# Fitting a nanobody to a helical face of a sigma factor

The site on this Paenibacillus sigma factor posed a problem of mixed chemistry. Its helices displayed nonpolar side chains beside amides, charged groups and a histidine, so a binder had to cover greasy surface while leaving polar groups access to water or a hydrogen-bond partner.

Target sequence, possibly a single domain: MITTNVSSFNPDTLNHIFNFILRGVNEEDREDVKQDSIVQILTAIHKGNIKKDISTFSHTVIKRSVVDYYT

Starting nanobody: EVQLAESGGGLVEPGGSLRLSCAASGRTDSISLTGWGRQAPGKQRELVATIFSDGSIKYVDSVKGRFTISRDNAKNTVYLQMNSLKPEDTAVYYCNALGLSSGGDLFSSWGQGTQVTVSS

Here is the predicted structure of the unmutated complex.
């Protein structure tokens, strides 16, 4: 399912996902990972490239951003 | 953290133009992106145009070629020039900012909204 509706973009939900995934990430690195993830998520919303709901897509993007940051 | 104030809405005939303004104040250096959304009666709020901190710009397809977002950094103000307005553009238009607070949490700030009505 593709969505461009910003109403389903919820900062509280994203913050919950960030808190969960980034627990193992050094605090000094968390802000950079968050910034990268936000840009990717919002860019995907504008392009209509989200195949699942935004929450599921965001979870995937954030996990990948952590991996990419340390490799 | 960030306060947003919209202005410039109004009633306009089909084919007409309006320019919306959004003045930002507070911790404006914490903003990752600013933009405009709109909400028509009985519909969900949709994204219209976004300008990122690096200056890149994105529009939804329904407004491409008709709307232009721009930014005046000296005034901390973002503009939406709306040309060739159609009745389906009728909505409350909201200014939006996303960024990271000093505590590291994502925040989303929306202005109070400005009504745009396109009607004969």
């Amino acid at each position: 399912m593709i969505t461009t509706n910003v109403s389903s973009f919820n900062p509280d939900t994203l913050n919950h996902i960030f808190n969960f995934i980034l627990r193992g990430v050094n605090e000094e690195d968390r802000e950079d990972v968050k910034q990268d993830s936000i840009v990717q998520i919002l860019t995907a919303i504008h392009k209509g490239n989200i195949k699942k709901d935004i929450s599921t897509f965001s979870h995937t993007v954030i996990k990948r951003s952590v991996v990419d940051y340390y490799t | 953290e960030v306060q947003l104030a919209e202005s410039g809405g109004g009633l306009v005939e089909p084919g007409g133009s309006l320019r919306l303004s959004c003045a930002a104040s507070g911790r404006t250096d914490s903003i990752s992106l600013t933009g405009w959304g709109r909400q028509a009666p009985g519909k969900q709020r949709e994204l219209v145009a976004t300008i990122f901190s690096d200056g890149s710009i994105k529009y939804v397809d329904s407004v491409k070629g008709r709307f232009t977002i721009s930014r005046d950094n000296a005034k901390n103000t973002v503009y939406l020039q709306m040309n060739s307005l159609k009745p389906e553009d009728t909505a409350v238009y909201y200014c939006n900012a996303l960024g990271l607070s000093s505590g590291g949490d994502l925040f989303s700030s929306w202005g109070q909204g400005t009504q745009v009505t396109v009607s004969s």

All structures and binding effects here were computed, not measured. Numbering is sequential along each chain, with no antibody scheme. Each mutant was made from, and compared with, the best design so far, and residues belong to the binder unless identified as the target's.

## CDR2 and CDR3 around target L42 and H46

With T50D in CDR2 and L98V in CDR3, the complex was predicted to form about as readily as before. Aspartate stayed against target H46 but lost threonine's hydrogen bond to it, while valine lay against target L42 instead of F9. The hydrogen bond therefore seemed dispensable in this combination. Neither mutation was kept.

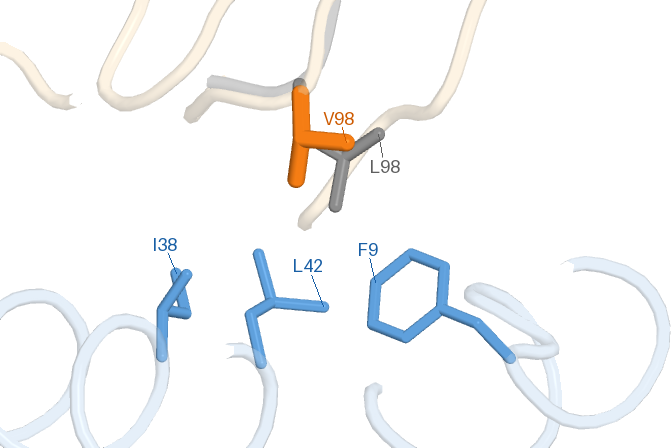
L98V is shown near target F9, I38 and L42, with the old side chain gray, the new one orange and target residues blue. In every panel, a dashed line is a polar contact in that particular model; only those that persist from model to model count as bonds in the text.

When T50N and F52Q were introduced, the target was expected to be held more weakly. T50 had hydrogen-bonded to target H46, and F52 had covered target V39 and L42, but the mutant could not be placed reliably. A polar glutamine may have suited that greasy pair poorly, although its effect was not isolated. The starting design remained the best so far.

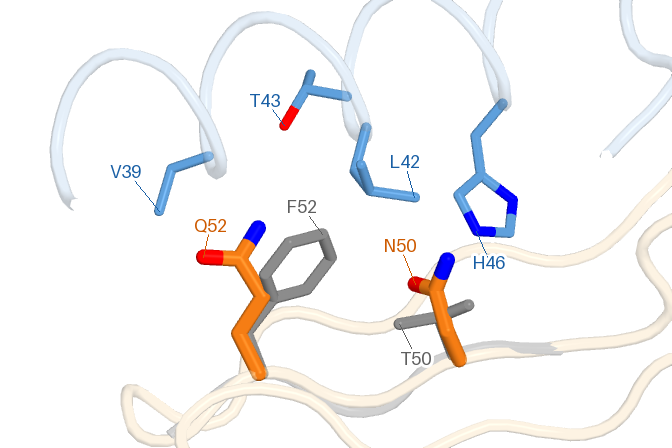
F52Q and T50N are laid onto the earlier pose beside target V39, L42, T43 and H46.

L98G with L106V weakened predicted binding and was discarded. In CDR3, L98 had touched target F9, while L106 had nestled among target P11, L14 and I38 and made a backbone hydrogen bond to target N15. No dependable binding geometry emerged. Both mutations removed hydrocarbon, which plausibly left this nonpolar patch less well covered.

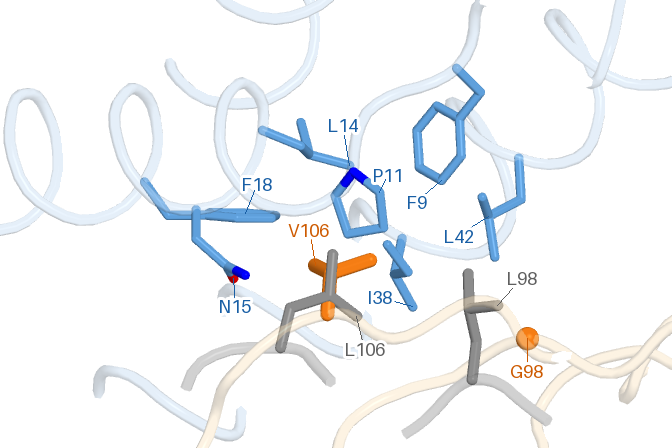
L106V and L98G appear among target F9, P11, L14, I38 and L42.

For the CDR2 pair S56T and K58W, the computed verdict was stabilizing. Position 56 had no lasting target contact before or after. K58 had rested on target H46 with its positive charge near target K47; tryptophan kept the histidine contact and presumably relieved the repulsion. The binder also shifted, giving R27 a salt bridge to target E31 and bringing F52 against target T43 and H46, so the gain may have had several sources. This mutant became the best design so far.

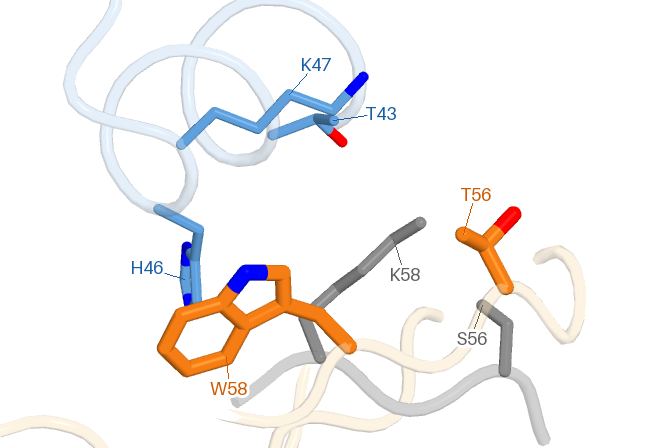
K58W and S56T are shown with target T43, H46 and K47.

## The three loops along the helix from target E31 to K47

There was reason to expect weaker binding from S32Y and T34S in CDR1 combined with W58Y. S32 had only grazed target I38 and V39, whereas Y32 leaned on target Q35 and I38. Position 34 stayed out of steady contact, and Y58 touched target K47 as well as H46. Elsewhere, R27 lost its salt bridge and L100 left target K34 and Q35, losses that may have outweighed the new packing. None of the three was retained.

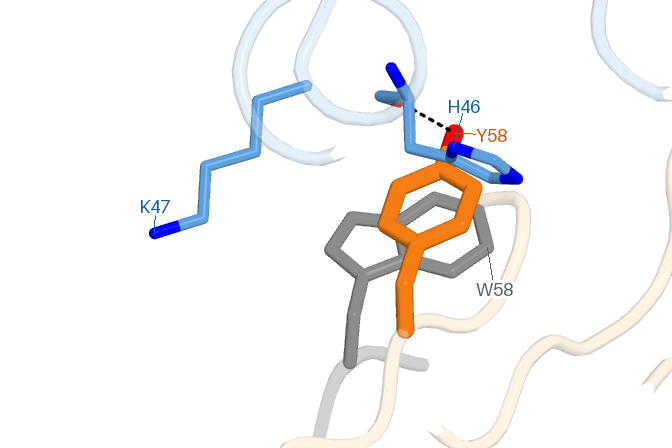
W58Y is shown beside target H46 and K47.

As far as predicted binding went, W58Y with G104Y was severely detrimental. W58 had lain on target H46, and the backbone of G104 in CDR3 had hydrogen-bonded to target K34; the mutant had no trustworthy placement and was dropped. Glycine permits backbone shapes that tyrosine disfavors, so the loop may have been distorted, though W58Y could also have contributed.

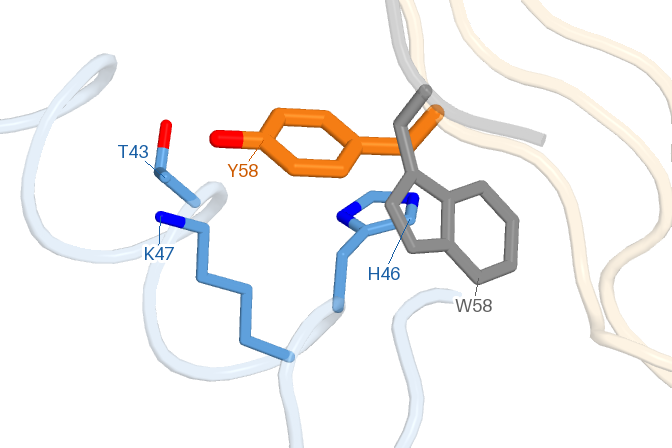
W58Y appears with target T43, H46 and K47.

With R27Y and F52Y, the complex was predicted to form less readily. The first removed the CDR1 charge that had paired with target E31. The second added a hydroxyl to a ring lying across target V39, L42, T43 and H46. Either could have been costly, but the new contacts were too uncertain to tell, and both were left behind.

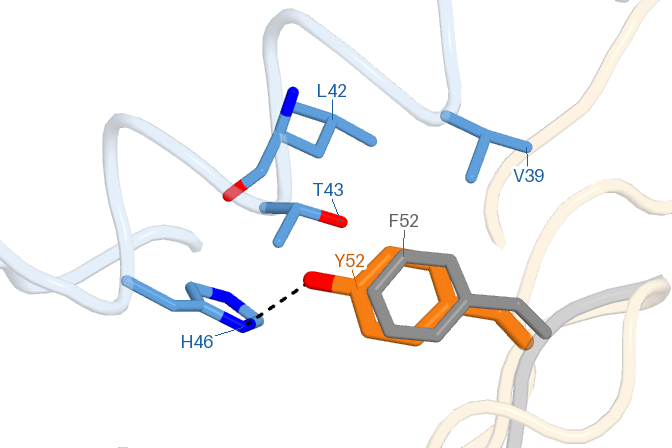
F52Y is shown against target V39, L42, T43 and H46.

## CDR3 and CDR1 over the nonpolar patch

Once L98F and G103R were introduced, the target was expected to be held more tightly. L98 had by then been touching target F9 and L42, and phenylalanine kept both while also reaching target V6. Position 103 made no steady target contact as either residue, and D105 eased away from target N15. Fuller nonpolar packing was a plausible explanation, though the mutations were not tested separately. Both were carried forward.

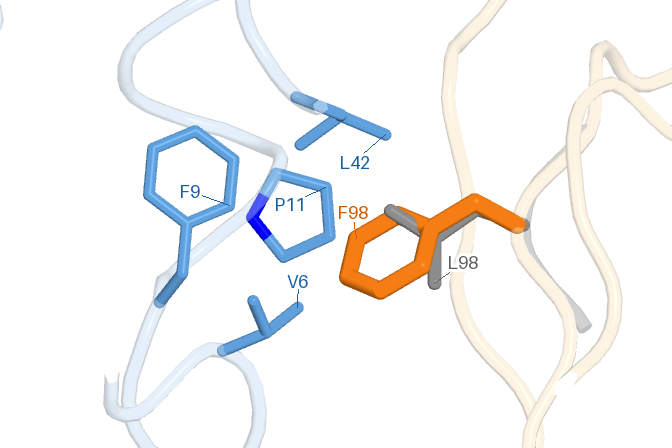
L98F is shown among target V6, F9, P11 and L42.

L33I with L100G greatly weakened modelled binding and was rejected. L33 in CDR1 had met target L42, and L100 in CDR3 had lain along target K34, Q35 and I38. The mutant's position was unresolved, but glycine removed a whole side chain and may also have loosened the loop.

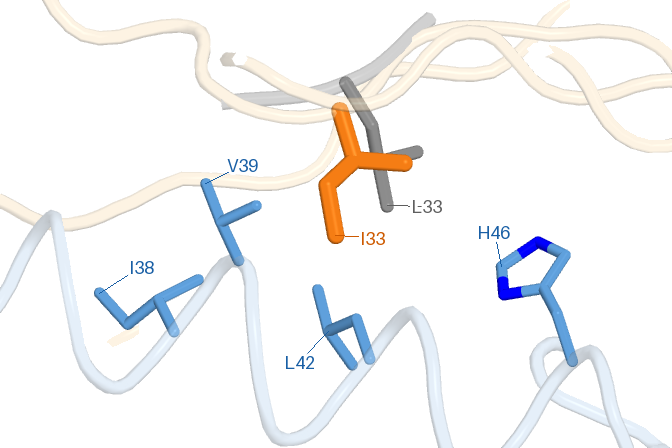
L33I is laid onto the earlier pose near target I38, V39, L42 and H46.

For S30Q, F98E and D105T, the computed verdict was strongly destabilizing. The S30 backbone had hydrogen-bonded to target Q35, D105 had brushed target N15, and F98 had sat among target V6, F9 and L42. No reliable complex emerged, and the set was dropped. Burying a carboxylate among nonpolar groups is expensive, which made F98E the likeliest culprit on chemical grounds.

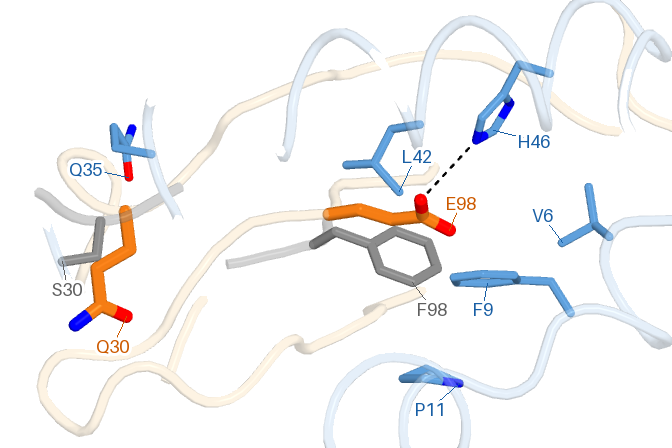
F98E and S30Q appear with target V6, F9, Q35 and L42.

There was reason to expect much weaker binding from L33H with L100I. Histidine put a polar ring where leucine had met target L42, and isoleucine moved a branch toward the backbone beside target K34, Q35 and I38. Polarity or shape might have been responsible, but there was no credible arrangement to inspect. Both leucines stayed.

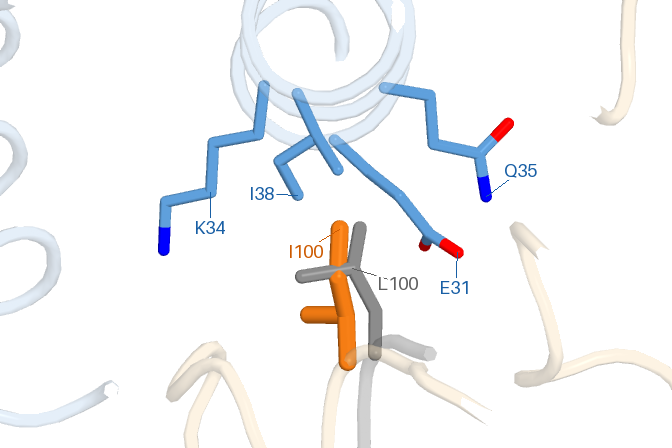
L100I is shown beside target E31, K34, Q35 and I38.

## The patches around target P11 and L42

For predicted binding, the combination of F52L, D105P and L106I was highly detrimental. F52 had covered target L42, T43 and H46, D105 had skimmed target N15, and L106 had fitted against target P11, L14 and I38. Proline followed by a beta-branched residue could have disturbed the backbone hydrogen bond from position 106 to target N15, although the mutant's contacts were undetermined. It was set aside.

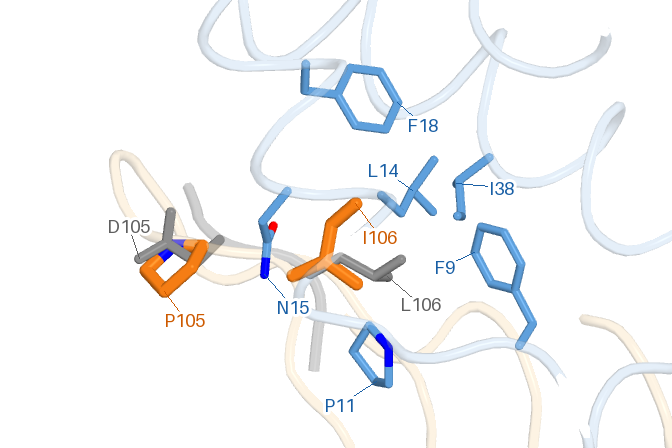
L106I and D105P appear near target P11, L14, N15 and I38.

With F52L and S108D, the complex was predicted to form far less readily. The ring over target L42, T43 and H46 was again replaced, and a charge appeared where S108 had lightly met target P11. This mutant also lacked a dependable placement and was discarded. The repetition cast suspicion on F52L without isolating it.

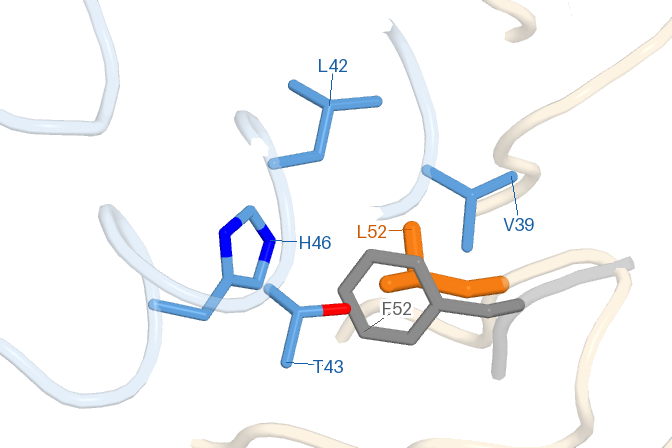
F52L is shown with target V39, L42, T43 and H46.

After L33E and L106V, the target was expected to be held far more weakly, and neither was kept. Glutamate brought charge to the position facing target L42, while valine shortened the side chain facing target P11, L14 and I38. Both plausibly eroded nonpolar packing, though the resulting geometry was uncertain.

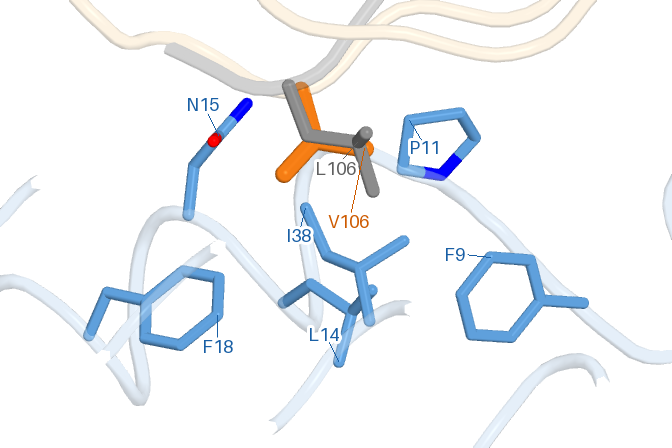
L106V is shown among target P11, L14, N15 and I38.

## CDR1 and CDR2 from target Q35 to H46

T50Y, F52A and F107Y together had little effect on predicted binding. Y50 lay on target H46 without the former hydrogen bond, A52 only grazed target V39 and T43, and position 107 still brushed target P11. S30 and S32 lost their hydrogen bonds to target Q35, but L33 and F98 reached target H46, and W58 reached target K47. This redistributed packing may have compensated for the missing ring at 52. The best design so far was unchanged.

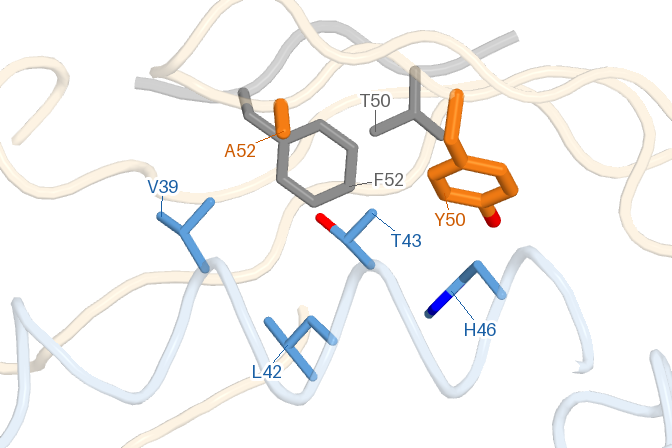
F52A and T50Y appear beside target V39, L42, T43 and H46.

For S32P with L33I, the computed verdict was destabilizing. Isoleucine preserved the contact with target L42, but proline exchanged serine's hydrogen bond to target Q35 for glancing contact with target I38 and V39. S30 also lost its backbone bond to target Q35, while gaining a hydrogen bond to target E31. Releasing the glutamine with little new packing may have explained the decline. The pair was not retained.

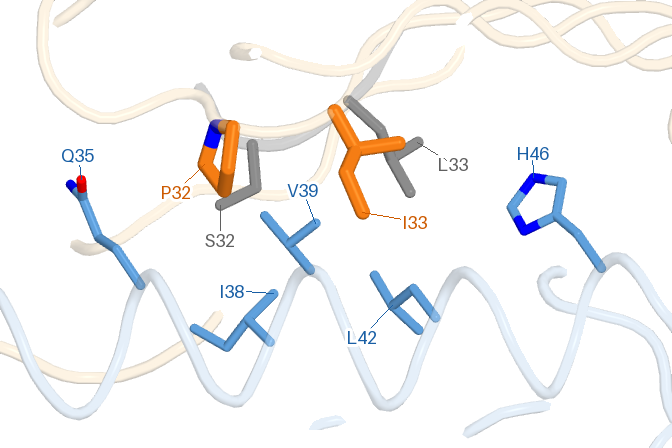
L33I and S32P are shown with target Q35, I38, V39 and L42.

There was reason to expect stronger binding from S32Y, F52V and the reversion F98L. Y32 traded a hydrogen bond to target Q35 for broad contact across target Q35, I38 and V39. The smaller V52 kept target L42 and H46 but released T43, and L98 touched target P11 and L42, leaving V6 and F9.

Nearby, D54 settled against target V39 and hydrogen-bonded to target T43, which T56 also reached. These gains apparently outweighed the loss of the S30 backbone bond and of packing by L47 and T50 on target H46. Since S32Y had earlier appeared in a poorer mutant, the benefit seemed to depend on the combination. This became the best design so far.

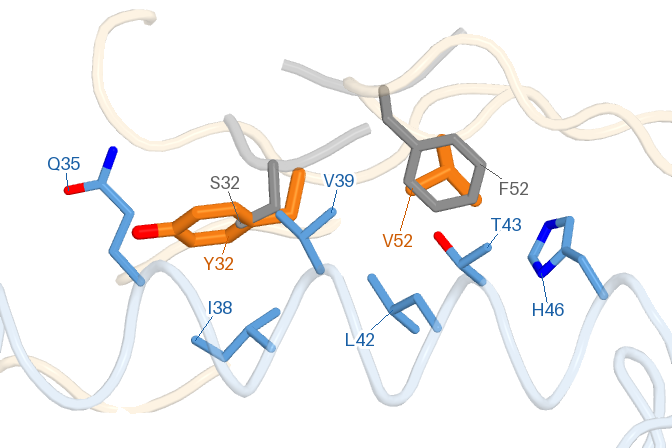
F52V and S32Y appear along target Q35, I38, V39, L42, T43 and H46.

As far as modelled binding went, D29S, S53I and D54G were roughly neutral. Position 29 remained without a steady target partner. Glycine gave up the D54 contacts with target V39 and T43, and T56 also left that threonine. In possible compensation, I53 pressed on target V39, which serine had only skimmed, and L100 gained target I38. The mutations were not carried forward.

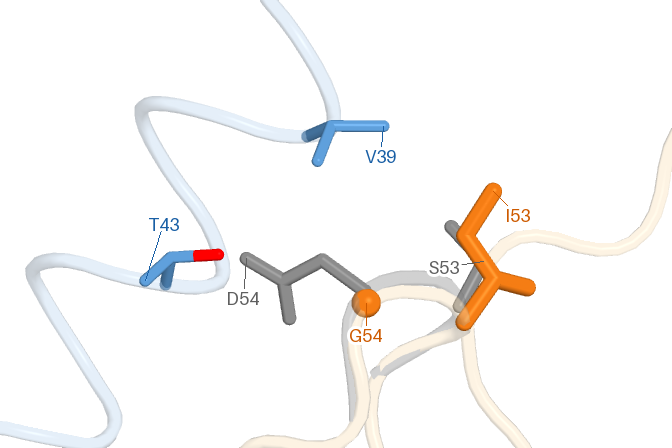
D54G and S53I are shown beside target V39 and T43.

With Y32Q and W58L, the complex was predicted to form far less readily. Glutamine reduced the tyrosine's broad contact to a light touch on target Q35. W58 had spanned target V6 and H46, whereas L58 lay on target L42, T43 and H46. The binder shifted: framework Q44 and R45 gained hydrogen bonds to target N5 and V6, respectively, but V52 lost target L42 and H46, and D54 lost target V39. One or both aromatic residues may have been holding the loops in place, and both were retained.

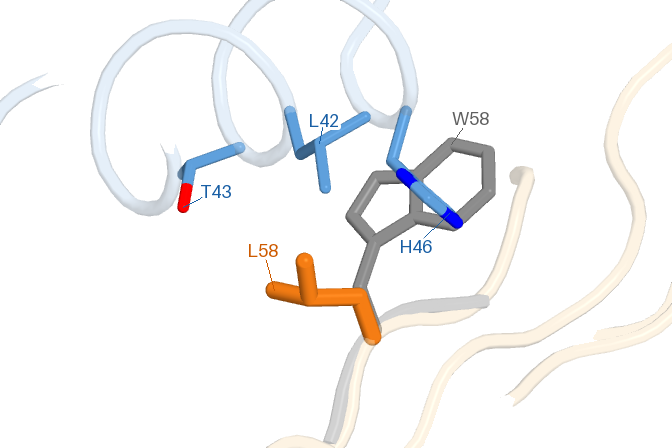
W58L is shown near target L42, T43 and H46, with the old binder laid onto the new pose.

## The whole interface

The best design overall carried S32Y, F52V, S56T, K58W and G103R, with leucine restored at 98. Its predicted binding was far better than that of the starting nanobody, and its interface was modelled with moderate confidence.

Final sequence: EVQLAESGGGLVEPGGSLRLSCAASGRTDSIYLTGWGRQAPGKQRELVATIVSDGTIWYVDSVKGRFTISRDNAKNTVYLQMNSLKPEDTAVYYCNALGLSSRGDLFSSWGQGTQVTVSS

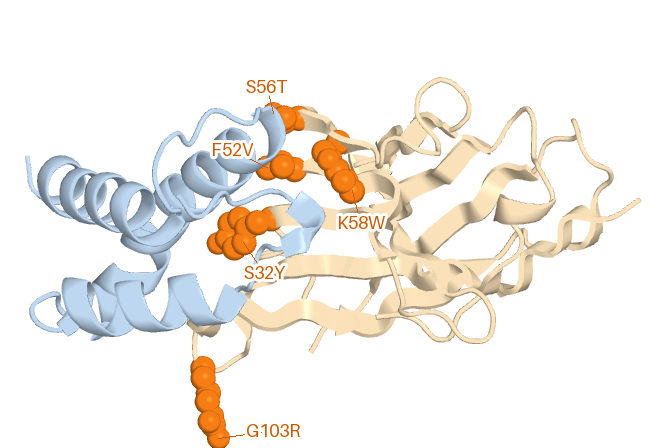
The final complex is shown with the target pale blue, the binder pale orange and side chains that differ from the start as orange spheres.

The predictions favored nonpolar coverage of the target helix, with Y32 across target Q35, I38 and V39, L33 on target L42, and an uncharged aromatic, W58, on target H46. In CDR3, they favored leucine or phenylalanine at 98, leucine at 100, and L106 against target L14 and I38. Position 52 accommodated phenylalanine, valine or alanine in particular combinations, yet both mutants with leucine there fared badly, so size alone did not explain its preferences.

Hydrogen bonds accompanied this packing, from T50 to target H46, D54 to target T43, and the backbones of G104 and L106 to target K34 and N15. The two side-chain bonds appeared replaceable, while every mutant altering 104 or 106 fared worse.

The predictions argued against charged or polar replacements at 33, 52 and 98, glycine at 98 or 100, beta-branched residues at 33, 100 and 106, and a positive charge near target K47. Because every mutant combined changes, these preferences remained inferences about residues acting together.